# Reading a minibinder interface with iron sulfur cluster assembly protein 2

The target is mitochondrial iron sulfur cluster assembly protein 2, a eukaryotic scaffold on which iron–sulfur clusters are built.

Target sequence: MNANDQDVGTGIVGAPACGDALKFQIRVDDKTGVIKEVKFRAFGCPAAVASSSLATTMIEGKTLEEALKIKNTEIANELNLPPVKLHCSMLAQEAIHAAVDSYLKKHNKAVEDLKK

Its site comprises a strand running from V38 to F43, a turn at G44 and C45, the helix beginning at P46, and a neighboring patch around E78, L79 and L81. A 65-residue minibinder faces this surface with a helix and three strands.

Starting binder: GRVIETLIFRRDKKASEKANRKTIKRMLELLEEALKENNGNVRFEPEAEDEGDDMVYRIRIIKPQ

Predicted starting complex, target first:
Amino acid sequence: MNANDQDVGTGIVGAPACGDALKFQIRVDDKTGVIKEVKFRAFGCPAAVASSSLATTMIEGKTLEEALKIKNTEIANELNLPPVKLHCSMLAQEAIHAAVDSYLKKHNKAVEDLKK
Amino acid sequence: GRVIETLIFRRDKKASEKANRKTIKRMLELLEEALKENNGNVRFEPEAEDEGDDMVYRIRIIKPQ
């Protein structure tokens, strides 16, 4: 997926000091606002990999508004992550938000505009 | 770092949400086992993308040295 494409949103998040990084990309149907394609690359621990992977199942076929409602607690609870790994689920949530925000900015919109 | 193994997980995007969650939980279990087998001395570099009706996760296991 090319980050310069008008229908692509890209979120890059990470904690370099902790060694985790996540690049999340979505392709959106501009007419419907539905996420058509999801891609990611990451670097981290098993919890980070699983959190990112689970996130793909939660946002595929969803609208941008629906994707923004997904919370790290949903991910952490489903994977039964221990407290020391909760940051992995937060990175996945943050990456989704960043990808949606990236797409909206290309269309002269902000997340706040989805609540109109 | 050096890639010592690549694991591949594939899920049907049309599968039920329960089936998808089970696939990801199995992925987590296998990665945790790989981490234990290497005494915690590996990191994981996943890449996920659509391939037809499937989402494919390719996970490189990396020794830091």
């Amino acid at each position: 997926m090319n980050a310069n494409d008008q229908d692509v949103g890209t979120g890059i998040v990470g904690a370099p000091a902790c060694g985790d990084a996540l690049k999340f990309q979505i392709r959106v149907d501009d007419k419907t606002g539905v996420i058509k394609e999801v891609k990611f690359r990451a670097f981290g621990c098993p919890a980070a990999v699983a959190s990112s992977s689970l996130a793909t199942t939660m946002i595929e076929g969803k609208t941008l508004e629906e994707a923004l409602k997904i919370k790290n607690t949903e991910i952490a609870n489903e994977l039964n992550l221990p407290p020391v790994k909760l940051h992995c689920s937060m990175l996945a949530q943050e990456a989704i938000h960043a990808a949606v925000d990236s797409y909206l900015k290309k269309h002269n919109k902000a997340v706040e505009d989805l609540k109109k | 770092g050096r890639v010592i193994e690549t694991l591949i997980f594939r899920r049907d995007k049309k599968a039920s949400e329960k089936a998808n969650r089970k696939t990801i939980k199995r992925m987590l279990e296998l990665l945790e086992e790989a981490l234990k087998e290497n005494n915690g001395n590996v990191r994981f570099e996943p890449e996920a993308e659509d391939e037809g009706d499937d989402m494919v996760y390719r996970i490189r296991i990396i020794k830091p040295q």

Every structure and binding outcome here is a prediction from modeled complexes, not a measurement. Each round makes one binder mutation in the working design, the best so far.

## Round 1: K25R

Q: With K25R, is binding tightened or loosened?

A: Greatly loosened, by the look of the prediction. On the binder's helix, K25 rests against target E78 and forms a salt bridge. Arginine keeps the charge, but the variant cannot be placed reliably on the target, so the cause is unclear. K25 stays.

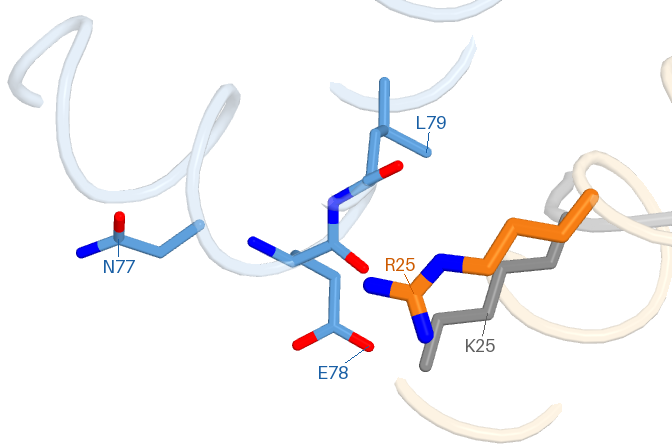
K25R overlaid on the earlier design's pose near target N77, E78 and L79, with the old side chain gray, the new orange and target residues blue. Only one of the repeated predictions is pictured each time, with dashes for its possible hydrogen bonds; the text goes by what most predictions agree on, which may be fewer bonds.

## Round 2: L35Y

Q: Were the binder to carry L35Y, how would it fare?

A: Likely better than the working design. Both residues at this helix position contact target P46. Aromatic rings often stack well on proline, which may explain the gain. Y35 is carried forward.

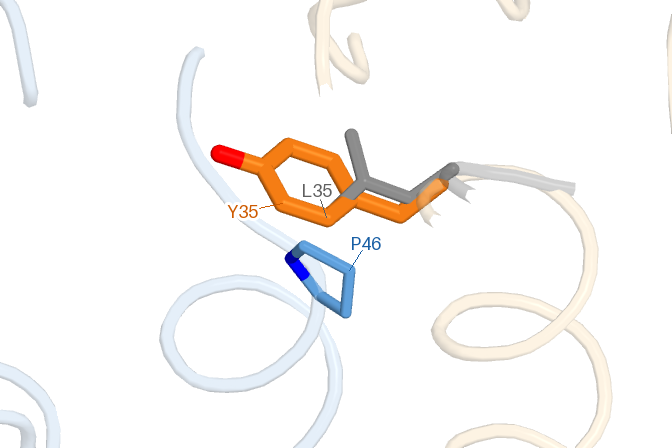
L35Y beside target P46.

## Round 3: F44V

Q: Is F44V expected to increase affinity?

A: No, a large decrease is expected. F44, on the binder's second strand, makes a backbone hydrogen bond with target G44 and lies against target C45 and P46. The valine variant yields no trustworthy complex to compare. F44 stays.

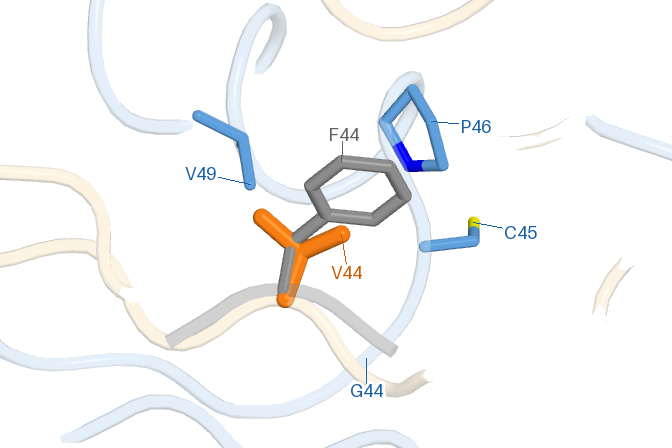
F44V with target G44, C45, P46 and V49.

## Round 4: L28Y

Q: Would L28Y tighten or loosen the grip?

A: Tighten it, according to the model. From the binder's helix, leucine touches target P46, A50 and L79, while tyrosine also reaches A47 and L81. Broader coverage of this nonpolar patch seems to outweigh losses elsewhere, including binder E47's salt bridge to target R41. Y28 joins the working design.

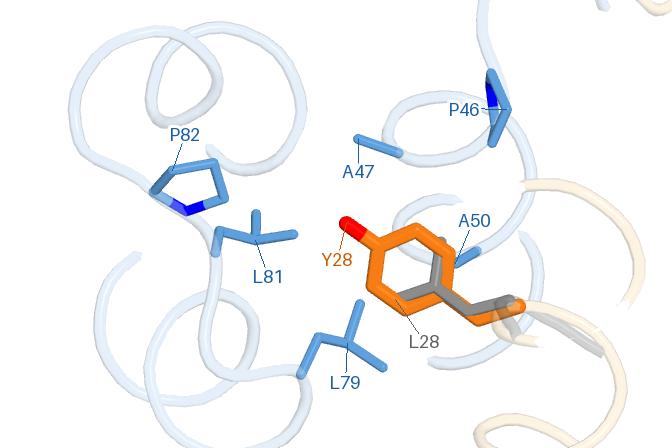
L28Y among target P46, A47, A50, L79 and L81.

## Round 5: I24M

Q: Does the I24M variant bind more tightly than the working design?

A: No, it is predicted to bind less tightly. Both residues meet target S53 and L54 from the binder's helix. Other contacts come and go, and binder R11 loses its hydrogen bond to target T56. Perhaps the stiffer, branched isoleucine seats the helix better. I24 stays.

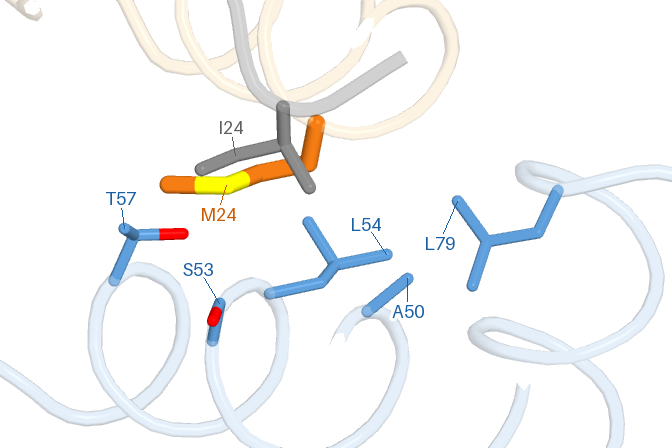
I24M near target A50, S53, L54 and T57.

## Round 6: F44V

Q: Now that Y28 is present, does F44V affect binding?

A: It seems to: predicted binding weakens sharply. Valine keeps the backbone bond to target G44, touches target C45 and P46, and adds V49, while binder E49 loses its salt bridge to target K39. Touching the same neighbors may be no substitute for covering them with a ring. F44 stays.

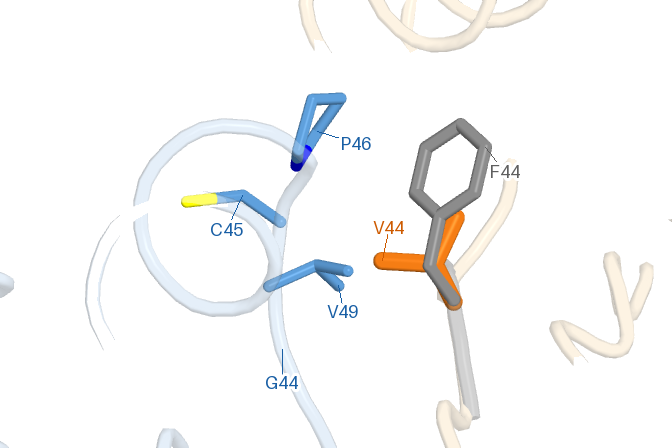
F44V with target G44, C45, P46 and V49.

## Round 7: M55Y

Q: With M55Y, is binding tightened or loosened?

A: Seemingly neither, in the model. Methionine on the binder's third strand touches target V38. Tyrosine adds a hydrogen bond to that residue's backbone and contact with target T56. Binder K13 and D50 lose contacts, possibly offsetting the gains. M55 stays.

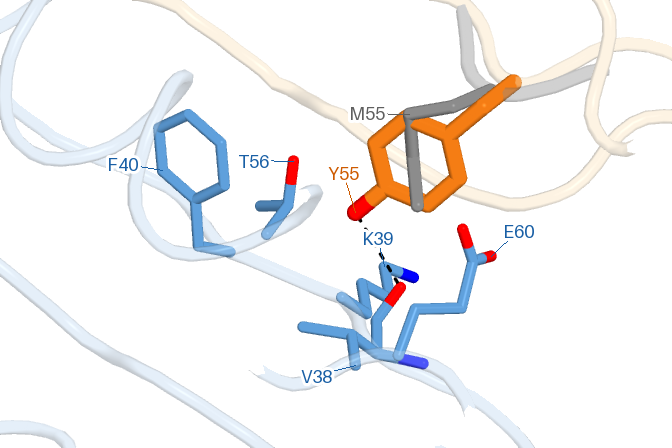
M55Y near target V38, F40 and T56.

## Round 8: Y28V

Q: Were the binder to carry Y28V, how would it fare?

A: Likely far worse than the working design. Valine retains only target A50, giving up P46, A47, L79 and L81. The predictions rank tyrosine above leucine and valine well below tyrosine, suggesting that this helix position needs reach. Y28 stays.

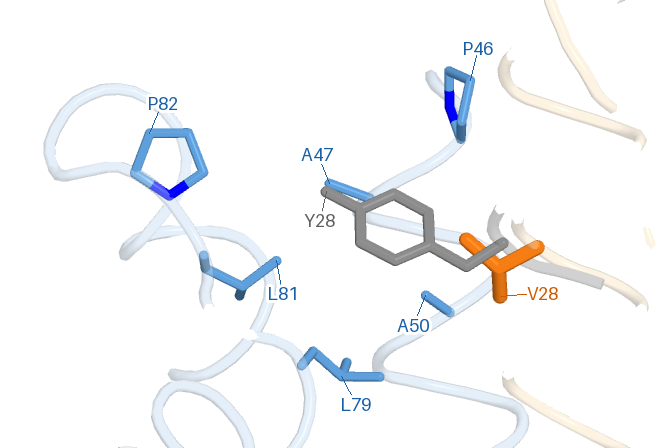
Y28V among target P46, A47, A50, L79 and L81.

## Round 9: F44S

Q: Is F44S expected to increase affinity?

A: No, a steep decrease is expected. Serine preserves the backbone bond to target G44 but loses target C45 and P46. A new hydrogen bond from binder Y35 to target G44 does not rescue it. Like valine, serine probably offers too little nonpolar surface. F44 stays.

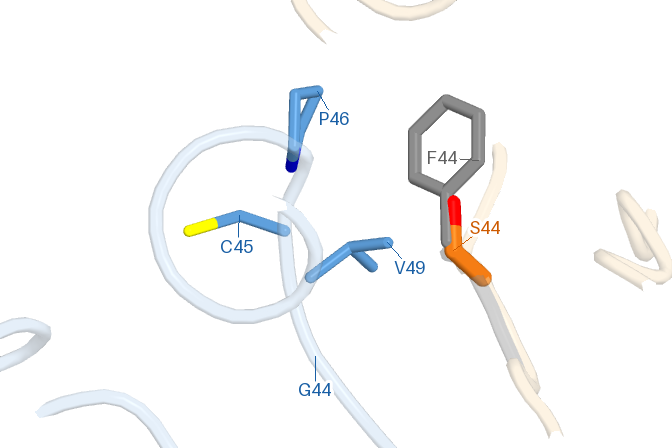
F44S with target G44, C45, P46 and V49.

## Round 10: D50P

Q: Would D50P tighten or loosen the grip?

A: Tighten it, the model suggests. On the binder's second strand, aspartate puts negative charge near target E37 and E60. Neutral proline still touches E37 and also meets target K39. Relief of repulsion is a plausible reason, though backbone stiffening could contribute. P50 is adopted.

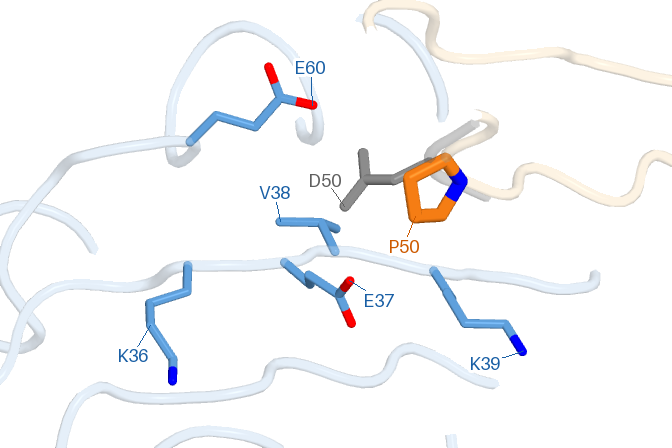
D50P near target E37, K39 and E60.

## Round 11: F44V

Q: With P50 in place, does the F44V variant bind more tightly than the working design?

A: No, much less tightly in the prediction. Valine again keeps the bond to target G44 and touches target C45, P46 and V49. A salt bridge to target R41 shifts from binder E45 to E47. The recurring penalty across backgrounds points to the missing ring. F44 stays.

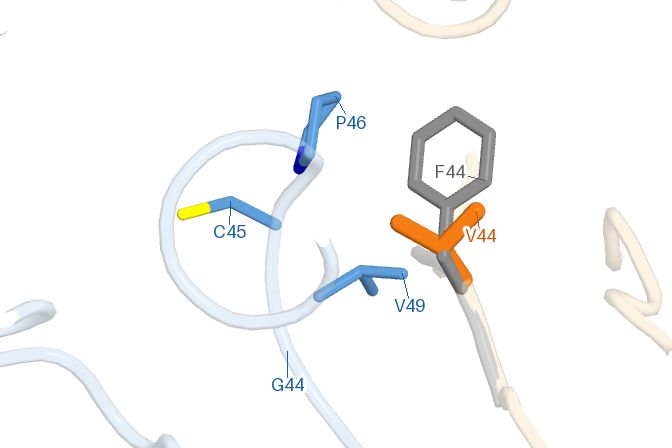
F44V with target G44, C45, P46 and V49.

## Round 12: M27L

Q: Does M27L affect how the binder binds?

A: It seems to: modeled binding weakens. Either side chain on the binder's helix only grazes target V49 and S53, so local contacts explain little. The effect may be indirect, since binder R11 and Y57 both lose hydrogen bonds to target T56. M27 stays.

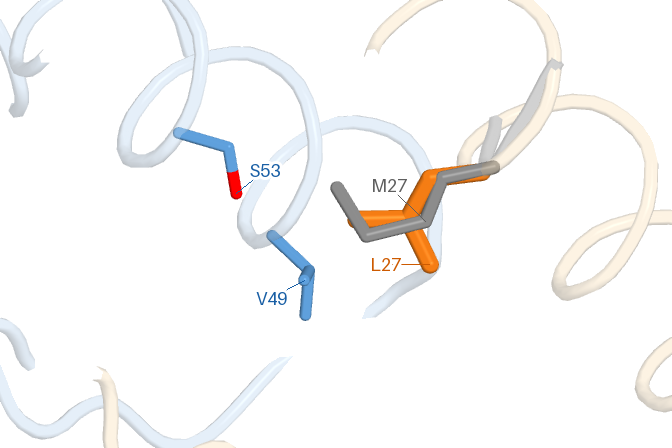
M27L beside target V49 and S53.

## Round 13: P46A

Q: With P46A on the binder, is binding tightened or loosened?

A: Tightened, by the look of the model. Alanine keeps backbone bonding with target A42 and contact with V49, but no longer packs against target F40 or A42. Binder E47 gains a salt bridge to target R41. Proline lacks a backbone NH and constrains strand geometry, so alanine may let the binder's second strand pair more comfortably. A46 is carried forward.

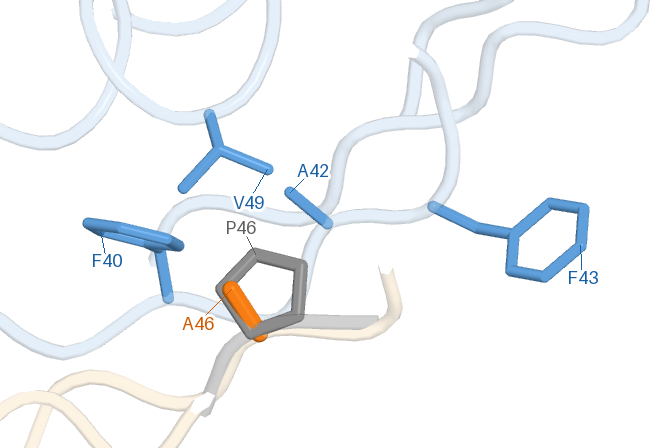
Binder P46A near target F40, A42, F43 and V49.

## Round 14: A48G

Q: Were the binder to carry A48G, how would it fare?

A: Likely on par with the working design. Glycine loses side-chain contact with target F40 but maintains the backbone hydrogen bond to it. At this second-strand position, the methyl group appears dispensable. A48 is retained.

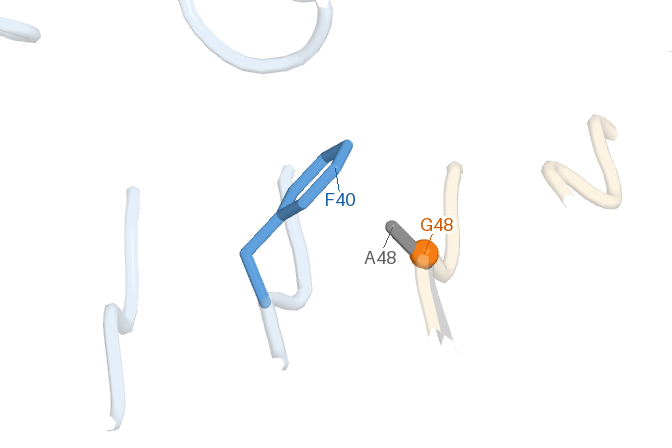
A48G beside target F40.

## Round 15: E49T

Q: Is E49T expected to increase affinity?

A: No, little change is expected. Threonine still touches target K39 but cannot form glutamate's salt bridge. That pair may contribute little, or threonine's liking for strands may compensate. E49 stays.

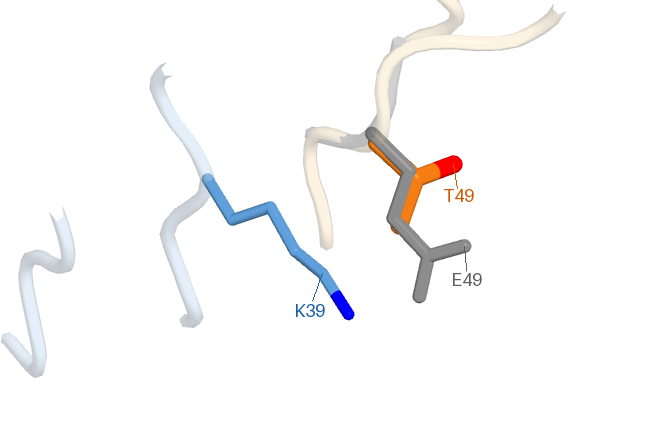
E49T beside target K39.

## Round 16: A48L

Q: Would A48L tighten or loosen the grip?

A: Loosen it, going by the prediction. Leucine keeps alanine's interactions with target F40 and reaches target T56, but binder Y57 loses its hydrogen bond to T56. Since glycine is tolerated, added bulk crowding the neighbors is a reasonable explanation. A48 stays.

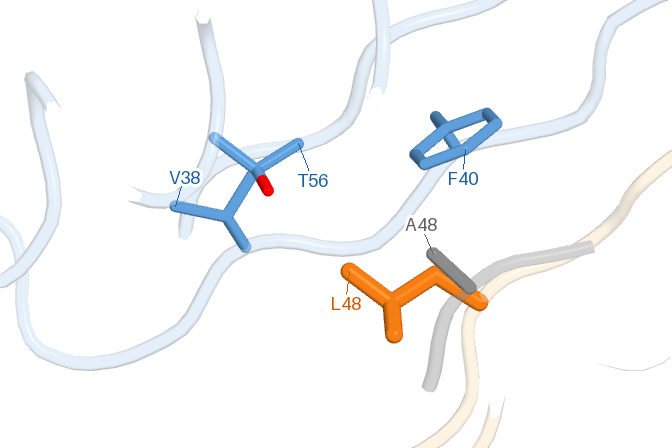
A48L near target V38, F40 and T56.

## Round 17: R43Y

Q: Does the R43Y variant bind more tightly than the working design?

A: No, about as tightly in the model. Arginine on the binder's second strand hydrogen-bonds to target G19's backbone, forms a salt bridge with D20 and lies against F43 and G44. Tyrosine merely brushes target G44. The contacts do not explain why this costs so little. R43 is retained.

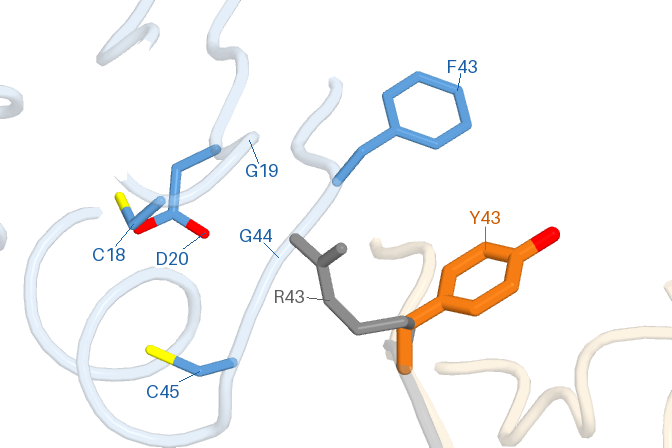
R43Y near target G19, D20, F43 and G44.

## Round 18: E32Y

Q: Does E32Y affect how the binder binds?

A: It doesn't appear to in the prediction. Glutamate on the binder's helix rests against target P46, whereas tyrosine hardly reaches it. An aromatic ring presumably helps only where it can settle onto the surface. E32 stays.

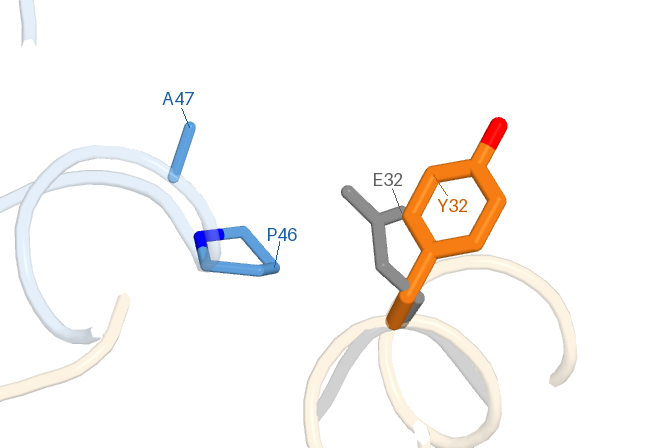
E32Y near target P46 and A47.

## The resulting design

The best design combines L28Y, L35Y, P46A and D50P. It is predicted to bind far better than the starting binder, with a confidently modeled interface.

Final binder: GRVIETLIFRRDKKASEKANRKTIKRMYELLEEAYKENNGNVRFEAEAEPEGDDMVYRIRIIKPQ

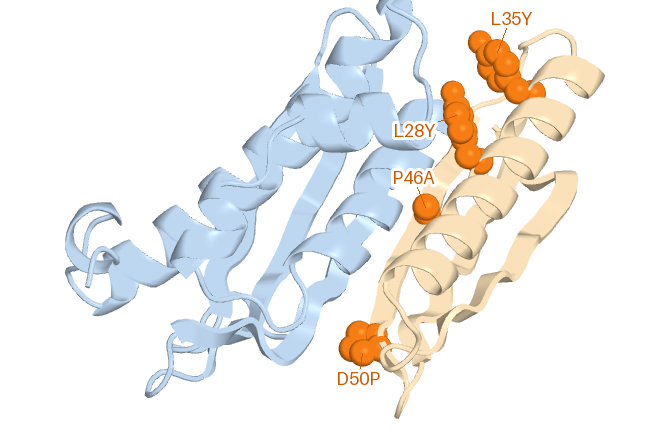
The final complex, with the target pale blue, the binder pale orange and the changed side chains as orange spheres.

## What this target wants

The predictions favor aromatic side chains around target P46: binder F44 over the C45 turn, Y35 against the proline, and Y28 reaching across to L79 and L81. Small replacements at binder positions 28 and 44 carry heavy predicted penalties.

They also favor a binder strand paired with target F40, A42 and G44. Along it, binder position 46 does better with alanine than proline, position 48 needs a small side chain, and position 50 prefers neutral proline to aspartate beside target E37 and E60.

On the binder's helix, the models favor keeping I24, M27 and the K25 that pairs with target E78, since even conservative swaps fare worse. Several weaker variants also lose hydrogen bonds from binder R11 or Y57 to target T56, which seem worth preserving. Binder positions 32, 43, 49 and 55 tolerate the replacements tried, with no predicted gain.